Biochemist: The target is small nuclear ribonucleoprotein G from Alveolata, with this sequence: MGIFKSGSPADLRRFMDKRLDIKLNGKRHIVGLLRGYDNFMNLVLENTVEVTSKGNKEIGTVIIRGNSVVMWECLDKVHIK

The starting antibody Fv, numbered sequentially along each chain, is: VH: QVQLQQSGADLVRPGASVKLSCTASGFTFTEYYIHWVKQRPEQGLEWIGRIDPENGDTKYAPKFQDKATLTADTSSNTAYLQLSSLTSEDTAVYYCGRLNEEDSWGQGTTLTVSS VL: DIVMTQSQKLMSTSVGDRVSITCKASQIISIHLAWYQQKPGQSPKPLIYLAMKRHTGVPDRFTGSGSGTDFTLTINNVQSDDLADYFCLQEKNLPWTFGAGTKLELK

Predicted structure:
Amino acid sequence: MGIFKSGSPADLRRFMDKRLDIKLNGKRHIVGLLRGYDNFMNLVLENTVEVTSKGNKEIGTVIIRGNSVVMWECLDKVHIK
Amino acid sequence: QVQLQQSGADLVRPGASVKLSCTASGFTFTEYYIHWVKQRPEQGLEWIGRIDPENGDTKYAPKFQDKATLTADTSSNTAYLQLSSLTSEDTAVYYCGRLNEEDSWGQGTTLTVSS
Amino acid sequence: DIVMTQSQKLMSTSVGDRVSITCKASQIISIHLAWYQQKPGQSPKPLIYLAMKRHTGVPDRFTGSGSGTDFTLTINNVQSDDLADYFCLQEKNLPWTFGAGTKLELK
Repeated sequence: MGIFKSGSPADLRRFMDKRLDIKLNGKRHIVGLLRGYDNFMNLVLENTVEVTSKGNKEIGTVIIRGNSVVMWECLDKVHIK
Repeated sequence: QVQLQQSGADLVRPGASVKLSCTASGFTFTEYYIHWVKQRPEQGLEWIGRIDPENGDTKYAPKFQDKATLTADTSSNTAYLQLSSLTSEDTAVYYCGRLNEEDSWGQGTTLTVSS
Repeated sequence: DIVMTQSQKLMSTSVGDRVSITCKASQIISIHLAWYQQKPGQSPKPLIYLAMKRHTGVPDRFTGSGSGTDFTLTINNVQSDDLADYFCLQEKNLPWTFGAGTKLELK
């Protein structure tokens, strides 16, 4: 599965319950399970880990504003119908 | 380019202390933990601990709590591992590293403890 | 402490084969697992972080998989340059702990 950048159309439905590796503005980096989304690419992630220069931090359930997302990719195998 | 340069091999007597160095370049030293790892052929790799160079905060594996002391000098971008009351069990290769997604290891320092 | 078990200490293979090296954690570690390659006289070389992400410069014939307690490093189309020791590291809980390693050698 390829890398998706901000402004790219994506059907997030097929990525529900999959691990997403997400790069945010400000050089922030998170990995979490996709549990919800909207048309503006606001995301709800669970079991979320923030990858930092001083290690990984478990940050739990978070809401990510779509405008903060620079790029993302899916880490799990996605079944194509 | 990220680099961690470690001090050269050392031969020391039992009961002595030694201080191994790890000098960082190519990144902002205070933004990353520096980890230390011991390697022996029969015991494999053992995590000793890590230090936050920004404030000196340390964490140690329990078995190294009374053996190892980690320090850092931000003026020289150098982390140090001090080992006390040396025995033959301290004979090993010691690595420093940044151990995360931007993983980088020093070249290792061989310490030999012998009478 | 979390014990990391690599049940195969030595694996014999041929160039071109597919090899799977396993690592099992004594407790759930989610995806907080890294894989390293080490050749004699060298520092460990990072291969995989977050159980499945390749470090920069690692060929795509190296893949990591797994979550929770059971993890696998798969090497497709083994090359002679891949003959080395391979070990896992859990980064979930302090103290961080390594597997004992799996040596990959030619038949």

Structural biologist: Every structure here, like every gain, loss or tie in binding, is computed rather than measured.

Biochemist: Is the candidate with light-chain K92→W, in CDR-L3, a better binder than the starting design?

Structural biologist: No, it is predicted to be poorer. Neither version settles into a reliable position on the target, so contacts cannot explain the difference. The starting design remains the parent, the best so far, on which each new edit is made.

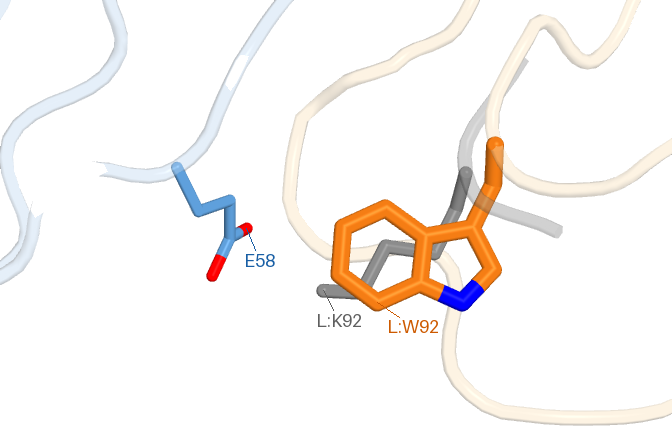
Light-chain K92→W near target E58, with the old side chain gray, the new one orange and the target's residues blue. Dashes in these pictures mark polar contacts in a single prediction; a bond that most other predictions lack is treated as absent in the text.

Biochemist: Is heavy-chain E101→Y, in CDR-H3, favourable or unfavourable?

Structural biologist: Favourable in the predictions, and this becomes the parent. With glutamate the complex has no dependable arrangement, whereas tyrosine rests against target V51 and T52. An uncharged ring probably suits the nonpolar parts of that strand better than a carboxylate, which is costly to take out of water.

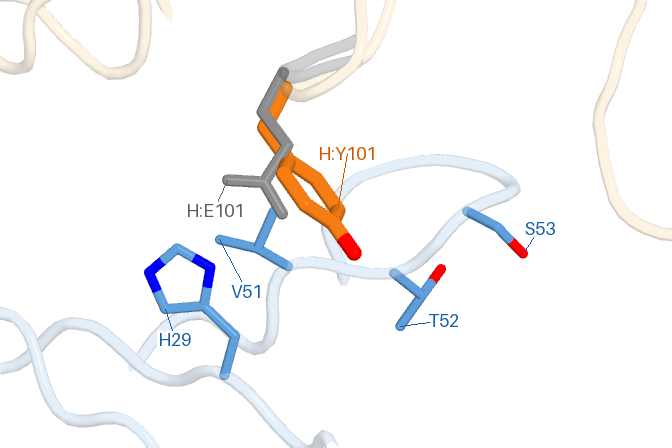
Heavy-chain E101→Y with target H29, V51, T52 and S53.

Biochemist: Does heavy-chain Y33→D, in CDR-H1, compromise binding?

Structural biologist: No, predicted binding is intact, though no better, so the parent stays. Both side chains lie against target K54, and aspartate forms no salt bridge with it. Light-chain K53 also stops packing against target D21. The ring at heavy-chain 33 seems dispensable.

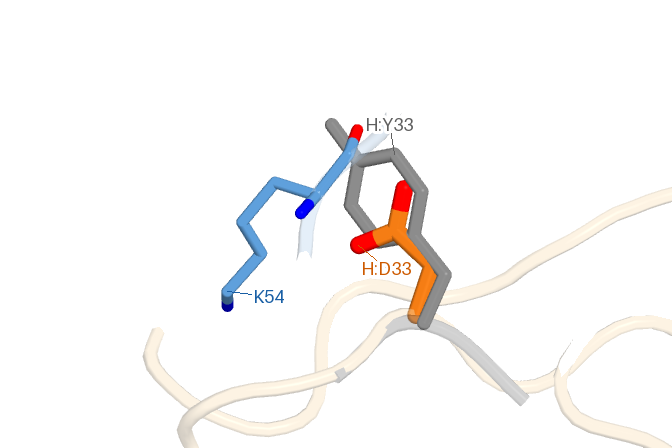
Heavy-chain Y33→D beside target K54.

Biochemist: Does heavy-chain N100→F, in CDR-H3, make a better binder than the parent?

Structural biologist: No, a poorer one is predicted, and we keep asparagine. It hydrogen-bonds to the backbone of target S53, which a phenylalanine side chain cannot do, and the candidate's placement becomes uncertain. This spot probably needs a polar partner for the target's loop.

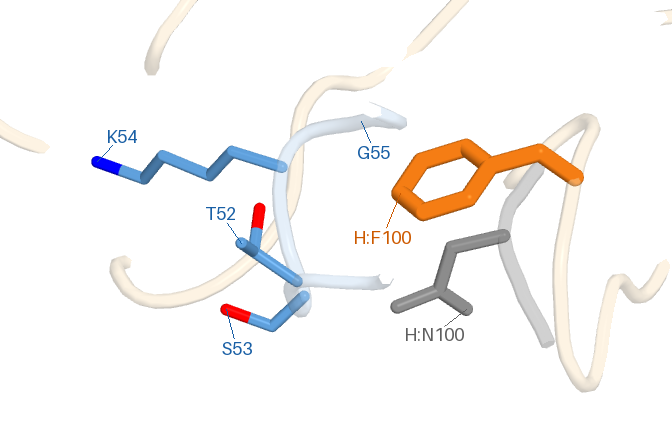
Heavy-chain N100→F with target T52, S53, K54 and G55.

Biochemist: Are heavy-chain D52→I, in CDR-H2, and light-chain I31→L, in CDR-L1, favourable together?

Structural biologist: The pair is predicted to be unfavourable, and neither is kept. Heavy-chain D52 packs against target K54 and forms a salt bridge with it, while isoleucine finds no consistent partner. Heavy-chain T30 also loses its backbone hydrogen bond to K54, though heavy-chain N100 gains packing on target S53. Light-chain 31 touches target R19 either way. I suspect the lost charge pair, but the two edits cannot be separated.

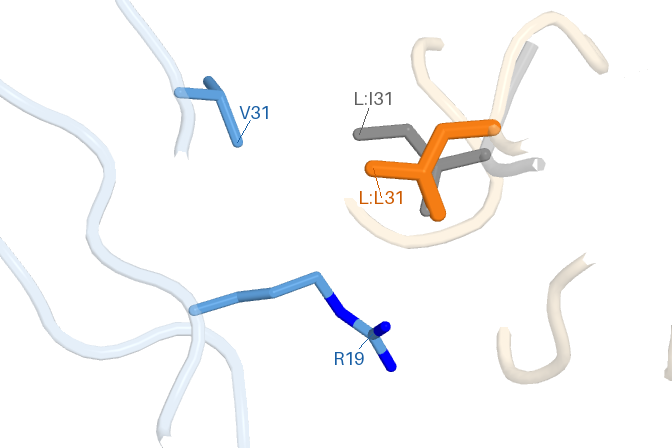
Light-chain I31→L with target R19 and V31.

Biochemist: Does heavy-chain N100→H compromise binding?

Structural biologist: No, modelled binding is about level, and the parent is unchanged. Histidine gives up the bond to the backbone of target S53, but lies against target G55 and N56 and hydrogen-bonds to the latter. Light-chain H32 also gains packing and a hydrogen bond with N56. Unlike phenylalanine, this ring is polar, which may let it trade one bond for another.

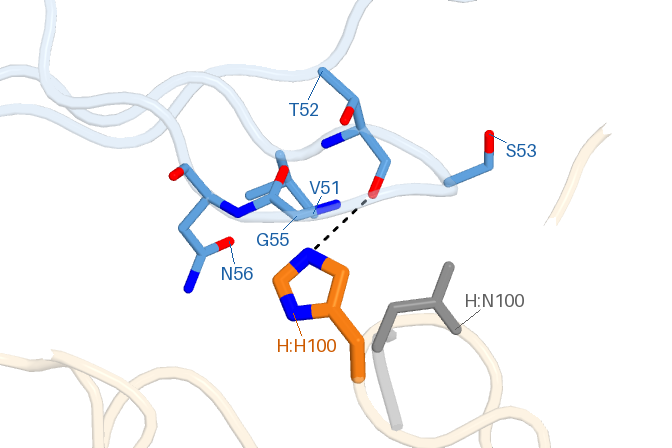
Heavy-chain N100→H with target V51, T52, S53, G55 and N56.

Biochemist: Is the heavy-chain Y32→Q candidate, edited in CDR-H1, the better binder?

Structural biologist: Yes, by prediction, and it is the new parent. Tyrosine packs against target S53, while glutamine only grazes S53 and K54. However, heavy-chain N100 and Y101 now pack against S53, so the slimmer side chain may let CDR-H3 approach. The gain comes despite light-chain L50 and K53 losing their packing on target V31 and D21, respectively.

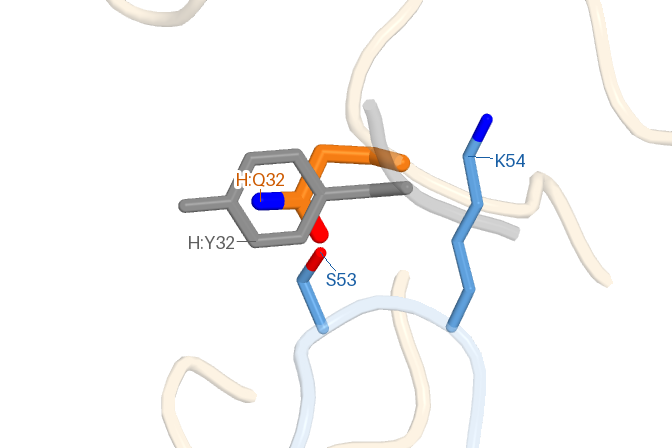
Heavy-chain Y32→Q with target S53 and K54.

Biochemist: Is light-chain K53→H, in CDR-L2, favourable or unfavourable?

Structural biologist: Strongly unfavourable in the model, so lysine stays. It forms salt bridges with target D21 and E73, and with histidine the complex has no clear arrangement. A shorter, mostly neutral ring is unlikely to reproduce those bridges, and its rigid shape may also fit badly.

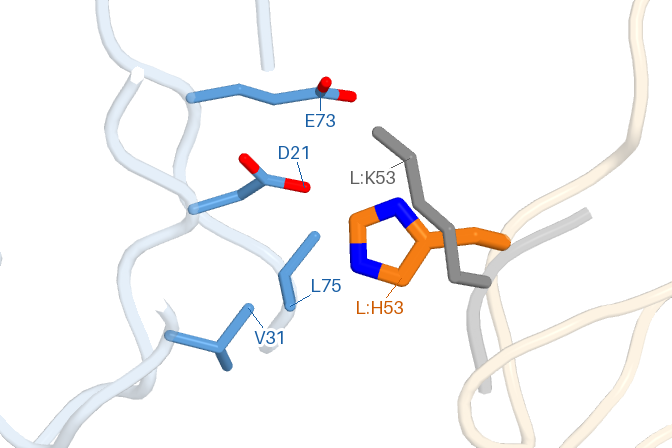
Light-chain K53→H with target D21, V31, E73 and L75.

Biochemist: Do light-chain L50→P, in CDR-L2, and light-chain K92→W together compromise binding?

Structural biologist: Yes, predicted binding is severely compromised, and both are dropped. In the parent, L50 brushes target V31, V49, V51 and N56, and K92 forms a salt bridge with target E58. The candidate has no reliable placement. Proline could distort the loop and tryptophan removes the charge, but I cannot divide the blame.

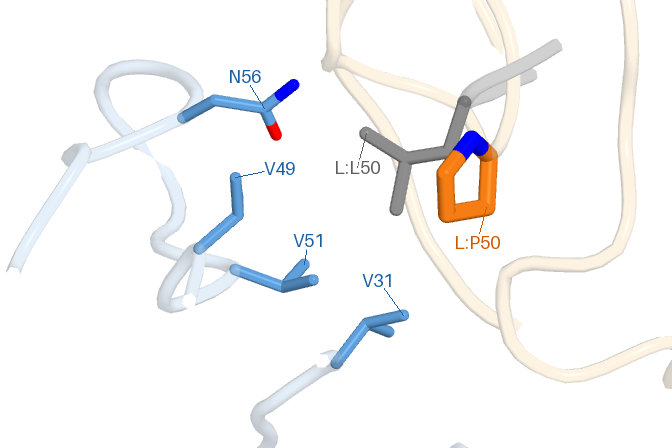
Light-chain L50→P with target V31, V49, V51 and N56.

Biochemist: Does heavy-chain Q32→A give a better binder than the parent?

Structural biologist: No, it is predicted to be far poorer, and glutamine stays. Its light touch on target S53 and K54 hardly explains why the whole placement becomes uncertain with alanine. Smaller is evidently not always better here; perhaps the position needs some reach and a polar tip.

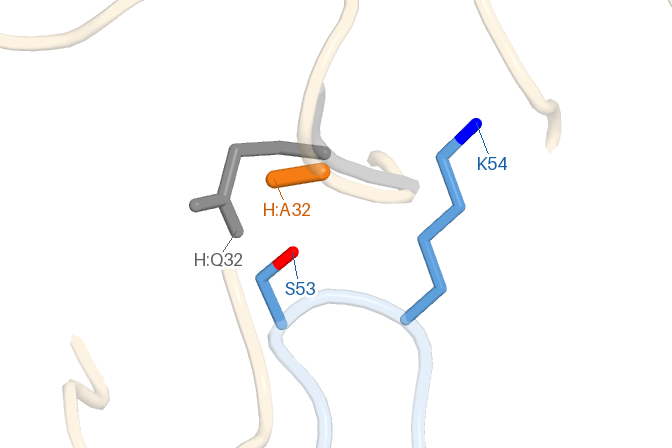
Heavy-chain Q32→A with target S53 and K54.

Biochemist: Which way does heavy-chain T30→E, in CDR-H1, move binding?

Structural biologist: Unfavourably, according to the predictions, so we keep threonine. Both residues hydrogen-bond to target K54 through their own backbone, and the added charge finds no salt bridge. The contacts do not account for the decline.

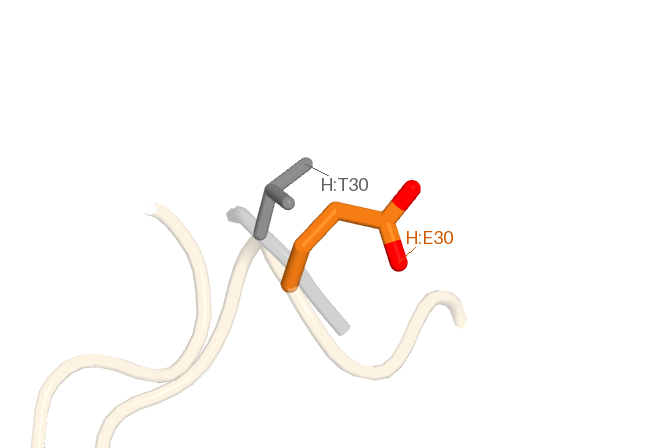
Heavy-chain T30→E, with no target residue close enough to be drawn.

Biochemist: Does light-chain K53→Y compromise binding?

Structural biologist: Yes, a large loss is predicted, and the parent stands. Tyrosine cannot replace lysine's salt bridges to target D21 and E73, and the Fv again lacks a well-defined position. Both histidine and tyrosine remove the charge and introduce a ring, so shape could matter as much as charge.

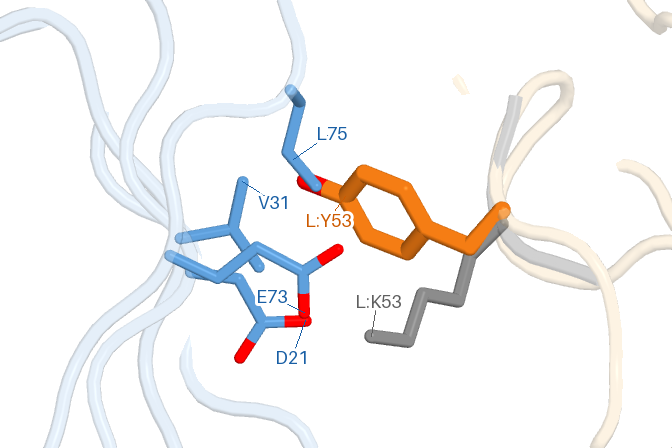
Light-chain K53→Y with target D21, V31, E73 and L75.

Biochemist: Is the heavy-chain Y33→N version a better binder than the parent?

Structural biologist: Yes, it is expected to bind better, and it becomes the parent. Asparagine keeps the packing against target K54 and adds a hydrogen bond to that residue's backbone. Aspartate, nearly the same size, only ties with tyrosine on an earlier parent. The amide may be the difference, since it can donate a hydrogen bond and a carboxylate cannot.

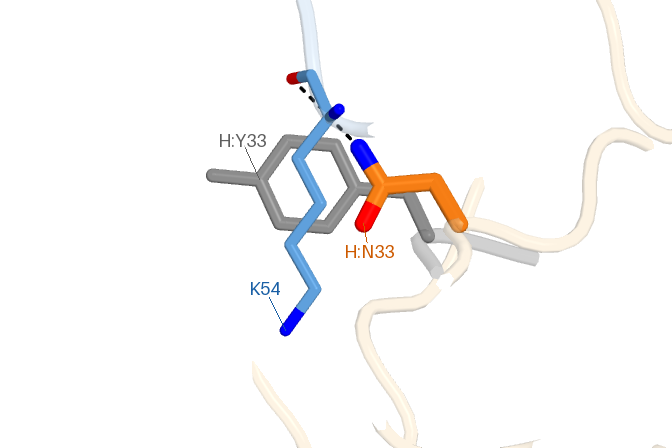
Heavy-chain Y33→N beside target K54.

Biochemist: Is heavy-chain Y101→W favourable or unfavourable?

Structural biologist: Unfavourable in the predictions, so tyrosine stays. Both rings lie against target V51, T52 and S53, leaving no obvious explanation in the contacts. The double ring gains no new partner and may simply be too bulky.

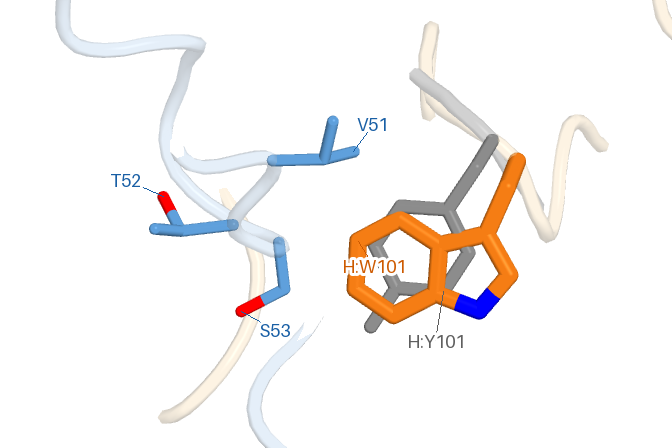
Heavy-chain Y101→W with target V51, T52 and S53.

Biochemist: Does light-chain L50→A compromise binding?

Structural biologist: Yes, modelled binding falls sharply, and leucine is retained. It only skims target V31, V51 and N56, but alanine makes no lasting contact, and new packing between light-chain H32 and target N56 does not make up for it. Leucine probably covers the valines in a way a methyl group cannot, so even light contacts may matter.

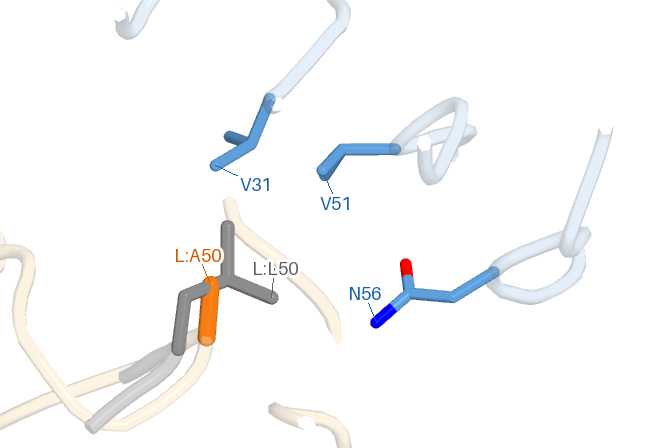
Light-chain L50→A with target V31, V51 and N56.

Biochemist: Is the candidate with heavy-chain Y101→H and light-chain K53→I a better binder than the parent?

Structural biologist: Yes, it is predicted to be better, and both edits carry forward. Histidine keeps the packing on target V51 and T52 but leaves S53. Isoleucine stays against target L75, giving up lysine's packing on D21 and its salt bridges to D21 and E73.

Elsewhere, heavy-chain Q32 gains a hydrogen bond to target S53, while heavy-chain E31 loses its backbone bond to it. Light-chain Y49 and L50 gain packing on target H29 and V31, respectively. A branched nonpolar side chain beside L75 and a smaller ring on the strand may allow a closer fit, though neither edit can be credited alone. In this combination, those salt bridges are dispensable.

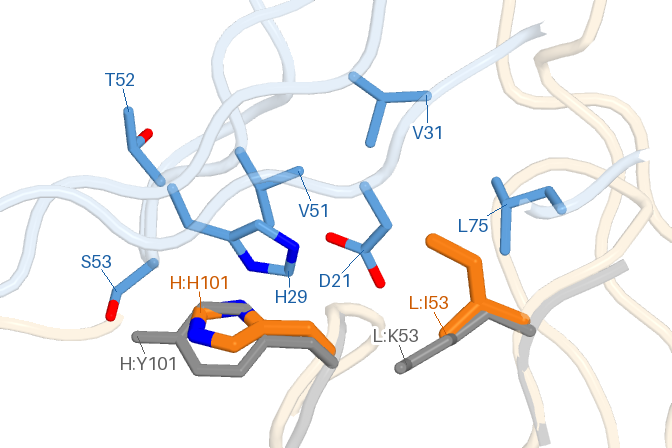
Heavy-chain Y101→H and light-chain K53→I with target D21, H29, V31, V51, T52, S53 and L75.

Biochemist: Is light-chain K92→R favourable or unfavourable?

Structural biologist: Neither; it looks neutral in the predictions, so lysine stays. Arginine preserves the salt bridge with target E58, and light-chain H32 gains packing against that same residue. Either long, positive side chain appears to serve.

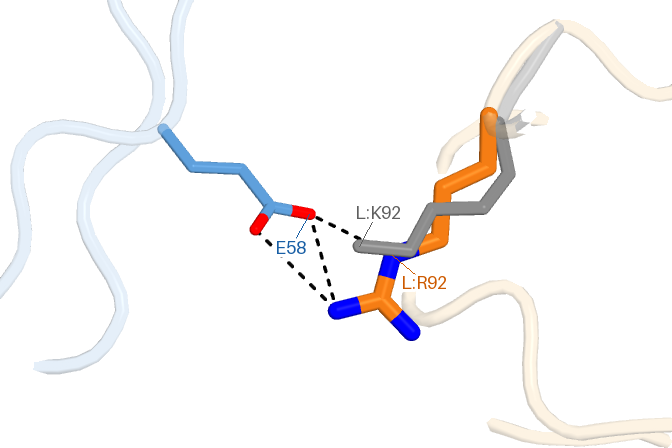
Light-chain K92→R beside target E58.

Biochemist: Which design is best overall?

Structural biologist: The one with heavy-chain Y32→Q, Y33→N and E101→H, plus light-chain K53→I. It is predicted to bind far better than the start, and its interface is modelled with confidence.

Its sequence is: VH: QVQLQQSGADLVRPGASVKLSCTASGFTFTEQNIHWVKQRPEQGLEWIGRIDPENGDTKYAPKFQDKATLTADTSSNTAYLQLSSLTSEDTAVYYCGRLNHEDSWGQGTTLTVSS VL: DIVMTQSQKLMSTSVGDRVSITCKASQIISIHLAWYQQKPGQSPKPLIYLAMIRHTGVPDRFTGSGSGTDFTLTINNVQSDDLADYFCLQEKNLPWTFGAGTKLELK

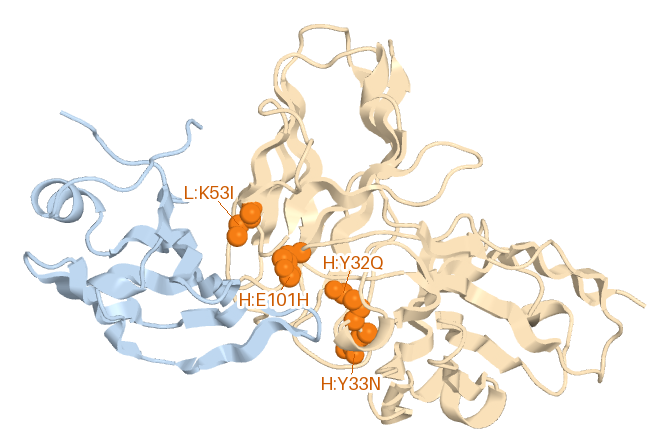
The whole final complex, with the target pale blue, the binder pale orange and the side chains that differ from the start as orange spheres.

Biochemist: What does this target want from a binder?

Structural biologist: Around the target's S53 and K54 loop, the predictions favour polar heavy-chain side chains. Q32 and E102 hydrogen-bond to S53, while N100 and N33 bond to the backbones of S53 and K54, respectively. D52 and E54 form salt bridges with K54, and T30 holds it through a backbone bond. Beside that loop, they favour a single ring at heavy-chain 101, lying on target V51 and T52.

Across the rest of the site, they favour mostly nonpolar light-chain side chains: L50 on target V31 and V49, Y49 on H29, I31 on R19, M52 on R19 and L75, and I53 on L75, the last seen only together with heavy-chain H101. Target E58 is best met by lysine or arginine at light-chain 92, with a hydrogen bond from light-chain H32.

They disfavour alanine at heavy-chain 32 or light-chain 50, histidine or tyrosine at light-chain 53, phenylalanine at heavy-chain 100, glutamate at heavy-chain 30 or 101, and tryptophan at heavy-chain 101 or light-chain 92. Removing the acid at heavy-chain 52 and placing proline at light-chain 50 also look risky, although each appears only alongside another edit.